Student: The target is the translation repressor RelE: MNKPFWKVVFTTKSEKTFFKLEVKVQKQIQGYLRTKIATSMNPRRLGKPLSGKLSGFWRYRVGDYRLICSIQDDELIVLMVTIGHRKDIYH

The starting nanobody is: QVKLEESGGGLVQAGGSLRLSCAASGRTSSIYSTGWFRQTPGKERELVAAISWRSGRTHYADSVKGRFTISRDNAKSTVYLQMNSLKPEDTAVYYCAAAARNSPKDYWGPGTQVTVSS

Predicted complex (target, then binder):
């Protein structure tokens, strides 16, 4: 199996959150990450930068969920830091 | 700012080879990866190959694996695409694109035509 150019990695906390989600939601998020993010294209072409207290992080949307990431350009890693429902993510 | 310029395109017989070069100038220290894309009229631009400047890690489209090789020379700020066993289906305008740290937008060269005759 070919290794993607960009790799998505989860923190321990975000991994635990991911596996507590409904299986349907897990599949939606995995599909988005595999087809849109863990590719050879610029991961910042999608999503938006965060500001304020979360400056330096990047956000993607998958359905009602938000994926907060640290994009590590030199390592070609998109590090998944926080996964949350849009109703549960407030600043 | 980063500027990219492709060279090495041209007309070649099927089964032949070409080597494309992508020279970067300007603030090249911000670049973390460079890729080659190709486009035929009326179709979307498609990725051919990409390389990481730091690690040298590469990626290839399935249609070119085993025939094309991407490489880099960091001292010259140049990325190469060696294209072997060329087919008429490889005919396209080839563009290099560079991604810079913390940027959502890529830098693009003007493109170079590759034409493979049967």
């Amino acid at each position: 199996m070919n290794k993607p150019f960009w790799k998505v990695v989860f923190t321990t906390k975000s991994e635990k959150t991911f596996f507590k989600l409904e299986v349907k939601v897990q599949k939606q998020i995995q599909g988005y990450l595999r087809t849109k993010i863990a590719t050879s294209m610029n991961p910042r072409r999608l999503g938006k930068p965060l500001s304020g207290k979360l400056s330096g992080f990047w956000r993607y949307r998958v359905g009602d969920y938000r994926l907060i990431c640290s994009i590590q350009d030199d390592e070609l890693i998109v590090l998944m830091v926080t996964i949350g429902h849009r109703k549960d993510i407030y600043h | 700012q980063v500027k990219l310029e492709e060279s090495g395109g041209g007309l070649v017989q099927a089964g032949g080879s070409l080597r494309l070069s992508c020279a970067a100038s300007g603030r090249t220290s911000s670049i973390y990866s460079t890729g080659w894309f190709r486009q035929t009229p009326g179709k979307e631009r498609e990725l051919v190959a990409a390389i990481s400047w730091r690690s040298g890690r590469t990626h290839y489209a399935d249609s070119v694996k085993g025939r094309f090789t991407i490489s880099r020379d960091n001292a010259k700020s140049t990325v190469y695409l060696q294209m072997n066993s060329l087919k008429p289906e490889d005919t396209a305008v080839y563009y290099c694109a560079a991604a810079a740290r913390n940027s959502p937008k890529d830098y693009w060269g003007p493109g170079t035509q590759v034409t493979v005759s049967s």

Where do they meet?

Tutor: The site spans RelE's N-terminal stretch, including F5 and W6, a patch around S40, N42 and R44, and the acidic run D73, D74 and E75 beside hydrophobic L76. None of these nanobodies has been made or assayed, so structures and binding effects alike are predictions. Each candidate edits the baseline, meaning the best design so far.

Student: What happens with Y to F at position 32 and N to G at position 102?

Tutor: The pair is expected to reduce affinity greatly, so the baseline stays. In the starting nanobody, CDR1's Y32 rests against RelE's W6, D73 and L76, while CDR3's N102 makes a backbone hydrogen bond to D73. The edits remove a hydroxyl and loosen the backbone, but the candidate cannot be placed reliably, leaving the cause unclear.

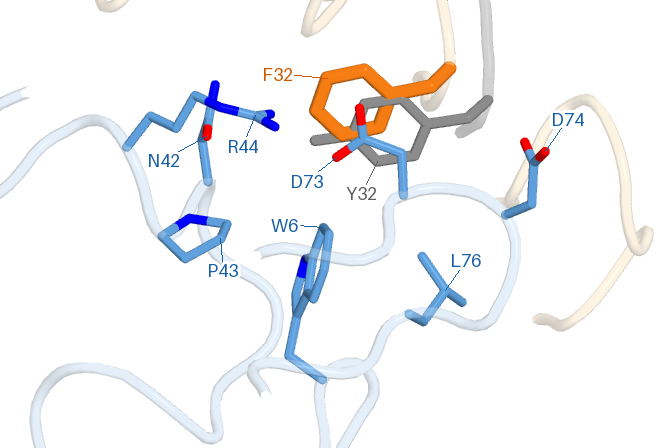
Y to F at position 32 near RelE's W6, D73 and L76, with the old side chain gray, the new orange and target residues blue. Dashes in these pictures mark polar contacts in a single prediction; a bond that most other predictions lack is treated as absent in the text.

Student: And S to T at position 33, with A to P at position 99?

Tutor: These are expected to enhance affinity, and both enter the baseline. In CDR1, T33 keeps serine's contact with RelE's F5 and adds L76. In CDR3, P99 sits against RelE's N42, which alanine only grazes. Both add nonpolar bulk, and proline may steady the loop, though their contributions cannot be separated.

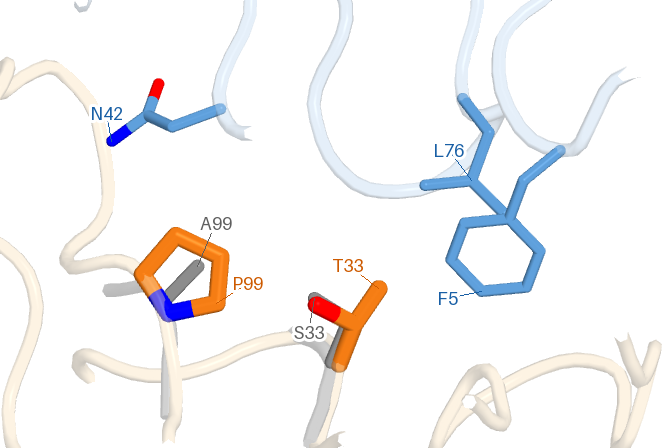
S to T at position 33 and A to P at position 99, with RelE's F5, N42 and L76.

Student: What about R to M at position 101, S to G at position 103 and K to I at position 105?

Tutor: Expect much reduced affinity. In the baseline's CDR3, R101 forms a salt bridge with RelE's D74, S103's backbone bonds to N42, and K105 brushes N42. No dependable pose emerges, but losing two positive charges near an acidic patch plausibly hurts.

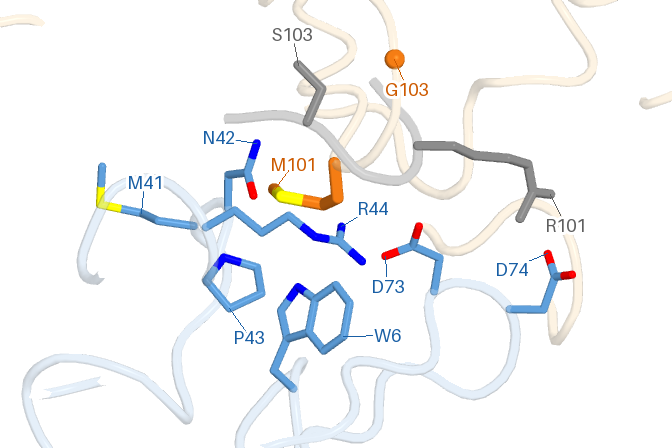
R to M at position 101 and S to G at position 103, overlaid on the earlier pose near RelE's N42 and D74.

Student: Suppose this baseline takes Y to F at position 32 and N to G at position 102.

Tutor: Now they are expected to enhance affinity, and both are kept. F32 covers RelE's W6, D73 and L76 as tyrosine does. G102 retains the backbone bond to D73 but loses asparagine's hydrogen bond to RelE's R44. These contacts don't explain the gain, but the pair's effect evidently depends on having T33, P99 or both.

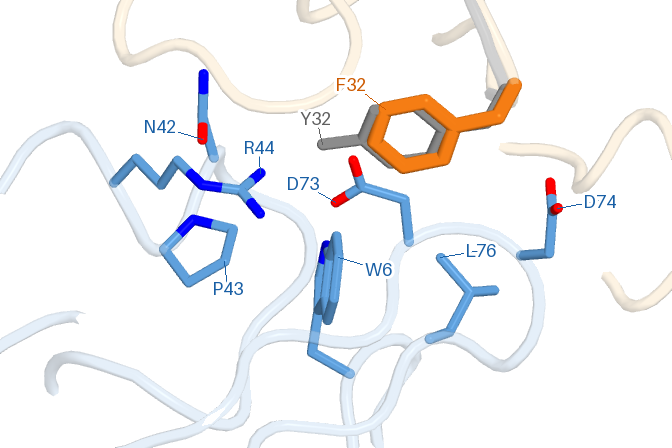
Y to F at position 32 beside RelE's W6, D73 and L76.

Student: How about S to N at position 52 and P to N at position 104?

Tutor: That is expected to reduce affinity. CDR2's N52 meets RelE's F5 and L76 more fully than serine. N104 still lies against RelE's R44, but lacks proline's backbone bond to N42. Perhaps proline's rigid ring holds CDR3 in position for that bond.

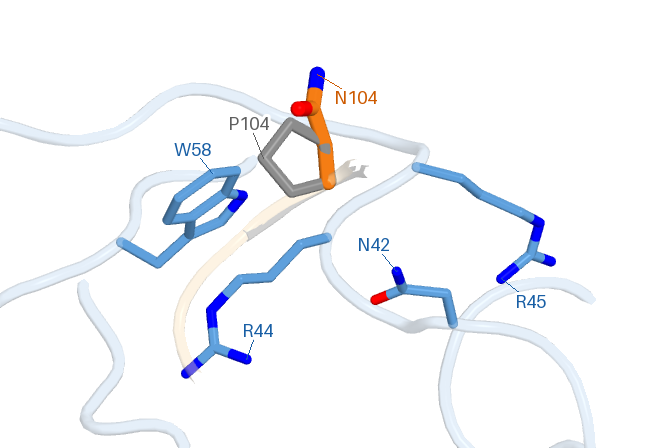
P to N at position 104, with RelE's N42 and R44.

Student: And R to Q at position 57, S to G at position 103 and P to I at position 104?

Tutor: A large reduction in affinity is expected. CDR2's R57 bonds to the backbone of RelE's P4 and F5 and leans on F5 and L76, whereas the shorter glutamine hardly reaches them. G103 preserves its backbone bond to RelE's N42. I104 loses its own, while keeping RelE's R44 and adding W58. The extra packing apparently cannot repay the lost bonds.

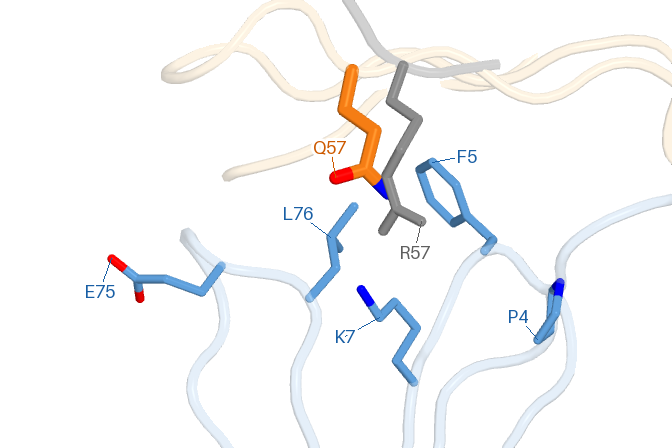
R to Q at position 57 near RelE's P4, F5 and L76.

Student: What of F to Y at position 32, G to S at position 56 and G to N at position 102?

Tutor: Together they are expected to reduce affinity. Y32 keeps the same partners, N102 regains RelE's R44, and position 56 in CDR2 makes no lasting contact either way. Elsewhere, the nanobody's R54 loses its salt bridge to RelE's E75, a possible indirect cost.

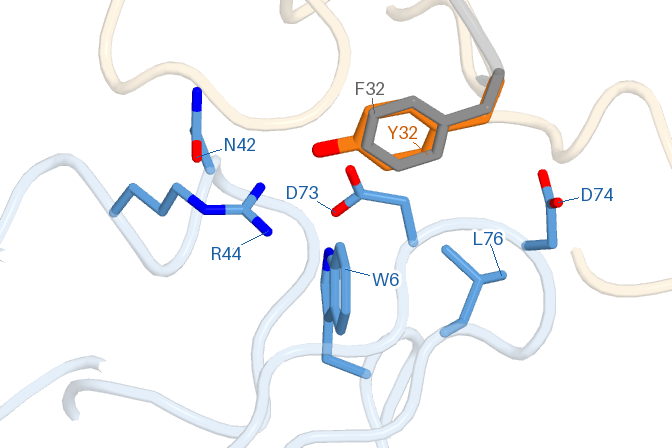
F to Y at position 32, with RelE's W6, D73 and L76.

Student: What follows from F to S at position 32 and R to G at position 54?

Tutor: Sharply reduced affinity is expected. Small, polar serine gives up RelE's W6 and L76 and only skims D73. Glycine in CDR2 abandons arginine's packing against D74 and salt bridge to E75. The nanobody's P104 also loses its bond to RelE's N42, suggesting that the disturbance spreads.

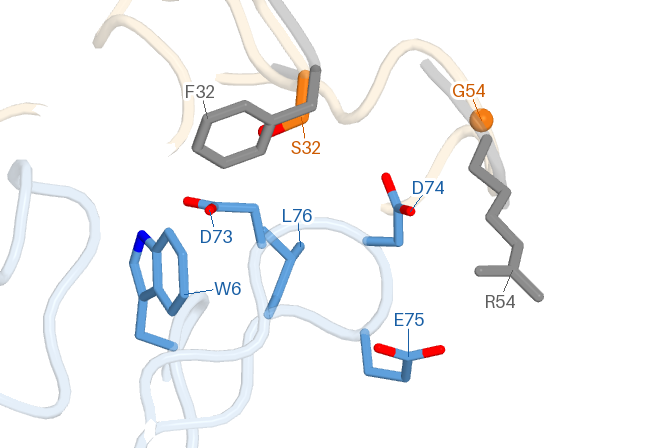
F to S at position 32 and R to G at position 54, near RelE's W6, D74 and E75.

Student: And A to G at position 50, S to R at position 52 and R to K at position 54?

Tutor: This CDR2 trio is expected to enhance affinity and becomes the baseline. Where serine scarcely touches RelE, R52 lies along E75 and L76 and forms a salt bridge with E75, seemingly taking over from R54. K54 merely grazes D74, and G50 gives up most of alanine's contact with F5. The nanobody's F37, L47 and H59 gain contacts with RelE's S40, F5 and K3 respectively, while its R57 loses its bonds to RelE's backbone and its L76 contact. The benefit may come from this wider resettling.

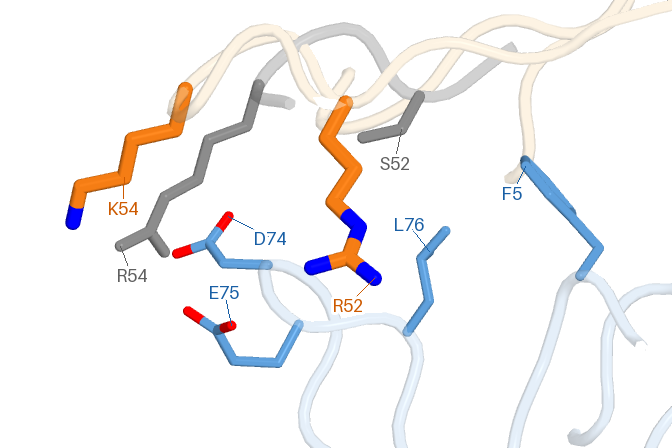
S to R at position 52 and R to K at position 54, with RelE's D74, E75 and L76.

Student: What about R to K at position 52 and R to K at position 101?

Tutor: They are expected to reduce affinity substantially. K52 still lies along RelE's E75 and L76, but without the salt bridge. K101 keeps its bridge to D74 and adds contact with D73. Charge alone seems insufficient; arginine's longer, forked side chain may reach E75 better.

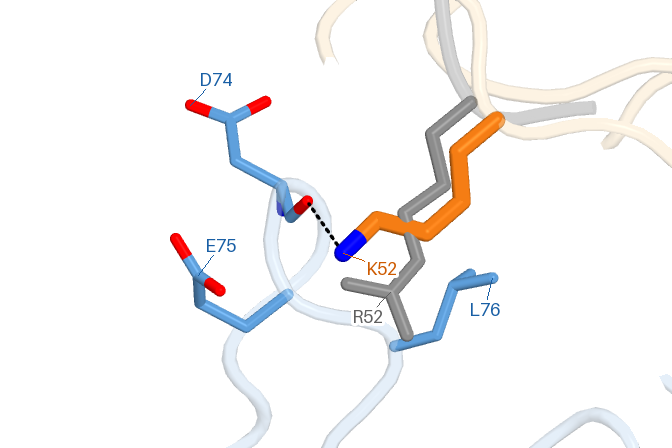
R to K at position 52 beside RelE's D74, E75 and L76.

Student: Consider F to Y at position 32, P to T at position 99 and G to N at position 102.

Tutor: Affinity is expected to be greatly reduced. The baseline's residues here engage RelE's W6, L76, N42 and D73, but the new contacts are too uncertain to read. Losing proline's constraint on CDR3 may contribute.

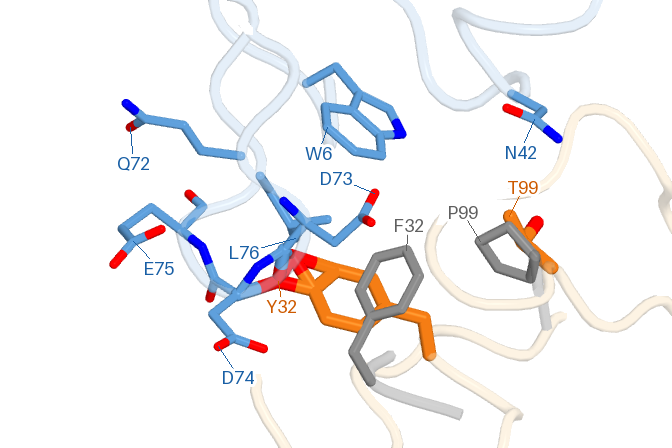
F to Y at position 32 and P to T at position 99, near RelE's W6 and N42.

Student: And P to R at position 99, with R to K at position 101?

Tutor: These are expected to reduce affinity severely. They alter the residues resting on RelE's N42 and pairing with D74, and no trustworthy pose results. A long, flexible arginine may fit poorly in compact proline's place.

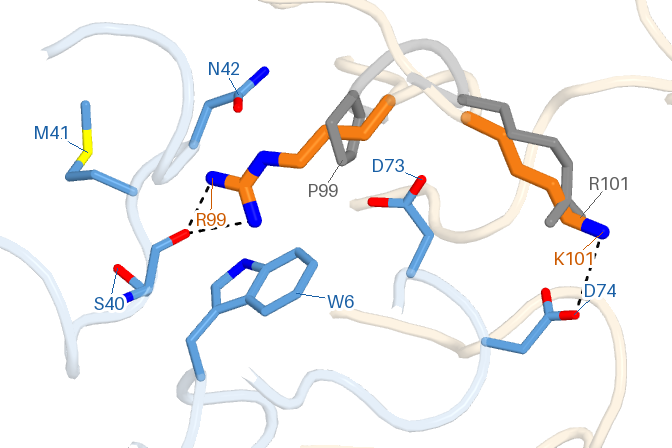
P to R at position 99 and R to K at position 101, with RelE's N42 and D74.

Student: How do G to N at position 102 and D to E at position 106 fare?

Tutor: Expected affinity is essentially unchanged, so the baseline stands. N102 keeps the bond to RelE's D73 and adds one to R44. In CDR3, E106 bonds to the backbone of RelE's N42, replacing aspartate's bond to that residue, and K105 gains a backbone bond there too. Added hydrogen bonds may only offset those lost to water.

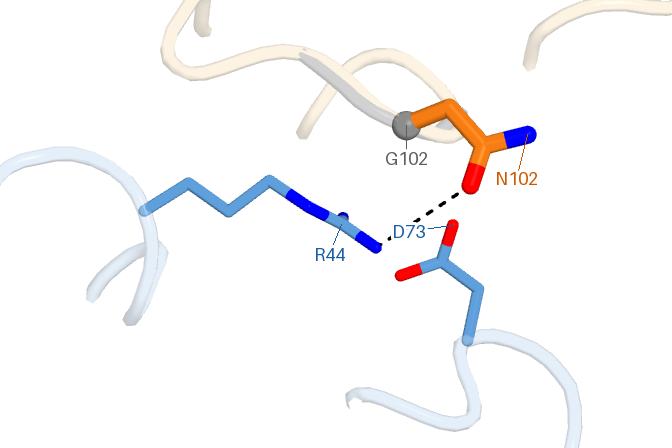
G to N at position 102 near RelE's R44 and D73.

Student: What about P to N at position 99 and K to L at position 105?

Tutor: The expectation is much reduced affinity. P99 sits against RelE's N42 and K105 brushes it, but their replacements cannot be located with confidence. Lost rigidity or lost charge could be responsible.

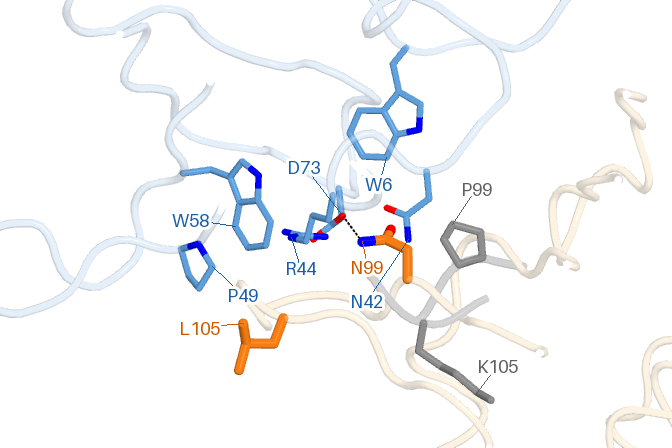
P to N at position 99 and K to L at position 105, with RelE's N42 and R44.

Student: And T to W at position 33, R to H at position 52 and K to T at position 105?

Tutor: This candidate is expected to reduce affinity markedly. W33 keeps RelE's F5 but loses L76. H52 retains L76, trading the E75 salt bridge for packing against D74 and a bond to its backbone. T105, like lysine, skims N42. The framework's F37 and D62 lose RelE's S40 and N2 respectively, perhaps because bulky tryptophan shifts the nanobody.

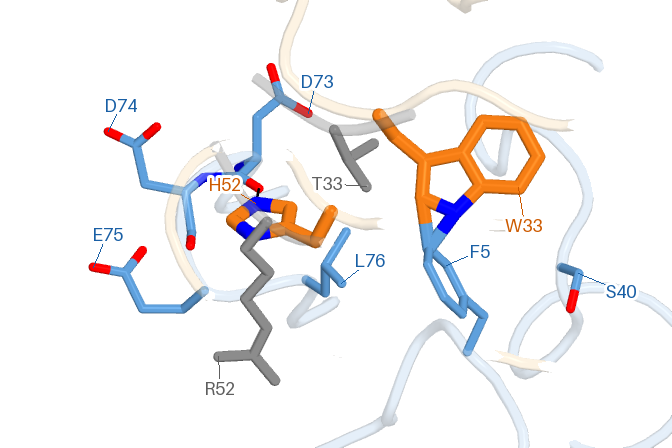
R to H at position 52 and T to W at position 33, near RelE's F5, D74 and E75.

Student: What of G to S at position 50, K to V at position 54 and R to Y at position 101?

Tutor: Expect a steep reduction in affinity. There is no reliable pose to inspect. G50 and K54 only graze RelE's F5 and D74, so removing R101's salt bridge to D74 is a plausible, unproven cause.

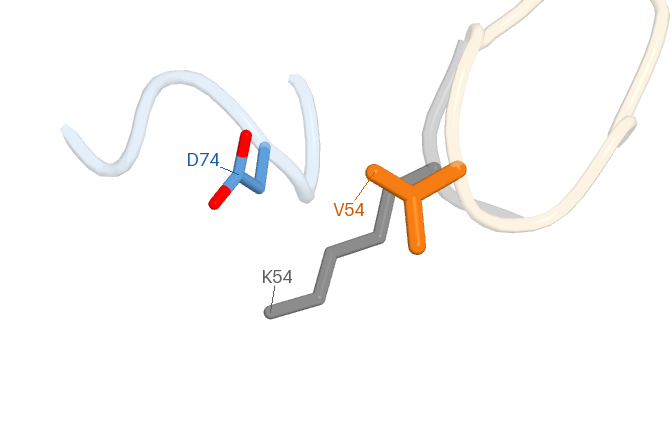
K to V at position 54, overlaid on the earlier pose beside RelE's D74.

Student: And I to F at position 51, P to W at position 104 and K to L at position 105?

Tutor: They are expected to reduce affinity heavily. CDR2's I51 and CDR3's K105 hardly meet RelE, whereas P104 bonds to its N42 and rests on R44. Large aromatic rings might distort the loops, but the candidate's placement is unresolved.

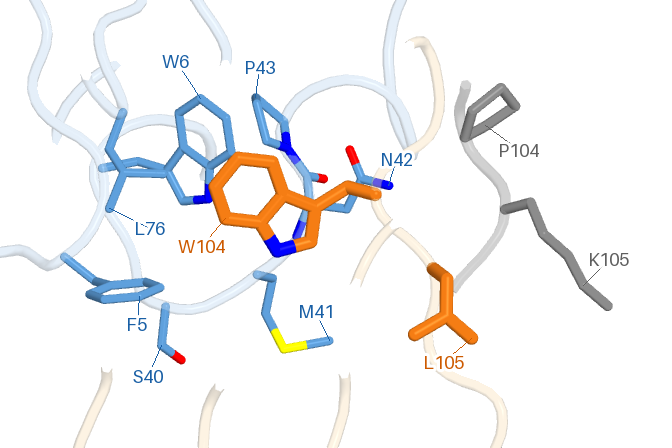
P to W at position 104 and K to L at position 105, overlaid on the earlier pose near RelE's F5 and N42.

Student: Which design comes out best?

Tutor: The one carrying F32, T33, G50, R52, K54, P99 and G102. Its interface is confidently modelled, and its edits together are expected to enhance affinity greatly over the start: QVKLEESGGGLVQAGGSLRLSCAASGRTSSIFTTGWFRQTPGKERELVAGIRWKSGRTHYADSVKGRFTISRDNAKSTVYLQMNSLKPEDTAVYYCAAPARGSPKDYWGPGTQVTVSS

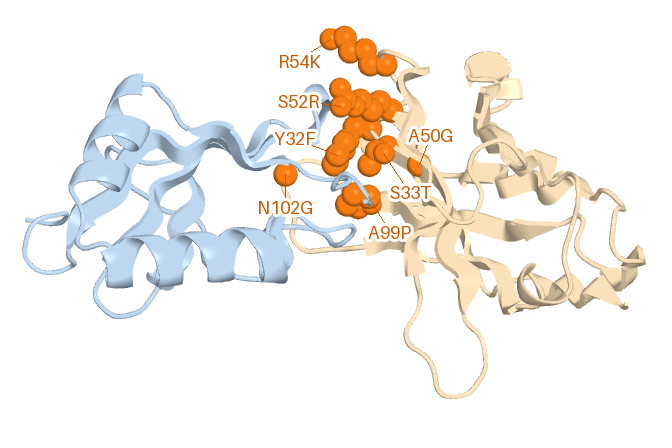
The final complex, with RelE pale blue, the nanobody pale orange and side chains differing from the start as orange spheres.

Student: So what does RelE want from a binder?

Tutor: The predictions favor covering RelE's F5, W6 and L76 with an aromatic ring at nanobody position 32 and a compact threonine at 33. They favor arginines at 52 and 101, facing RelE's E75 and D74. In CDR3, prolines at 99 and 104 sit against RelE's N42 and R44, while hydrogen bonds link G102 to D73, and S103, P104 and D106 to N42. The nanobody's F37 and L47 cover RelE's S40, and its H59 and D62 hold the N-terminal stretch.

Candidates that shrink position 32 to serine, put tryptophan at 33, or replace those arginines or prolines are predicted to fare worse, so avoid such edits. Since all the edits come in groups, these preferences are inferences, and each is best judged alongside its neighbours.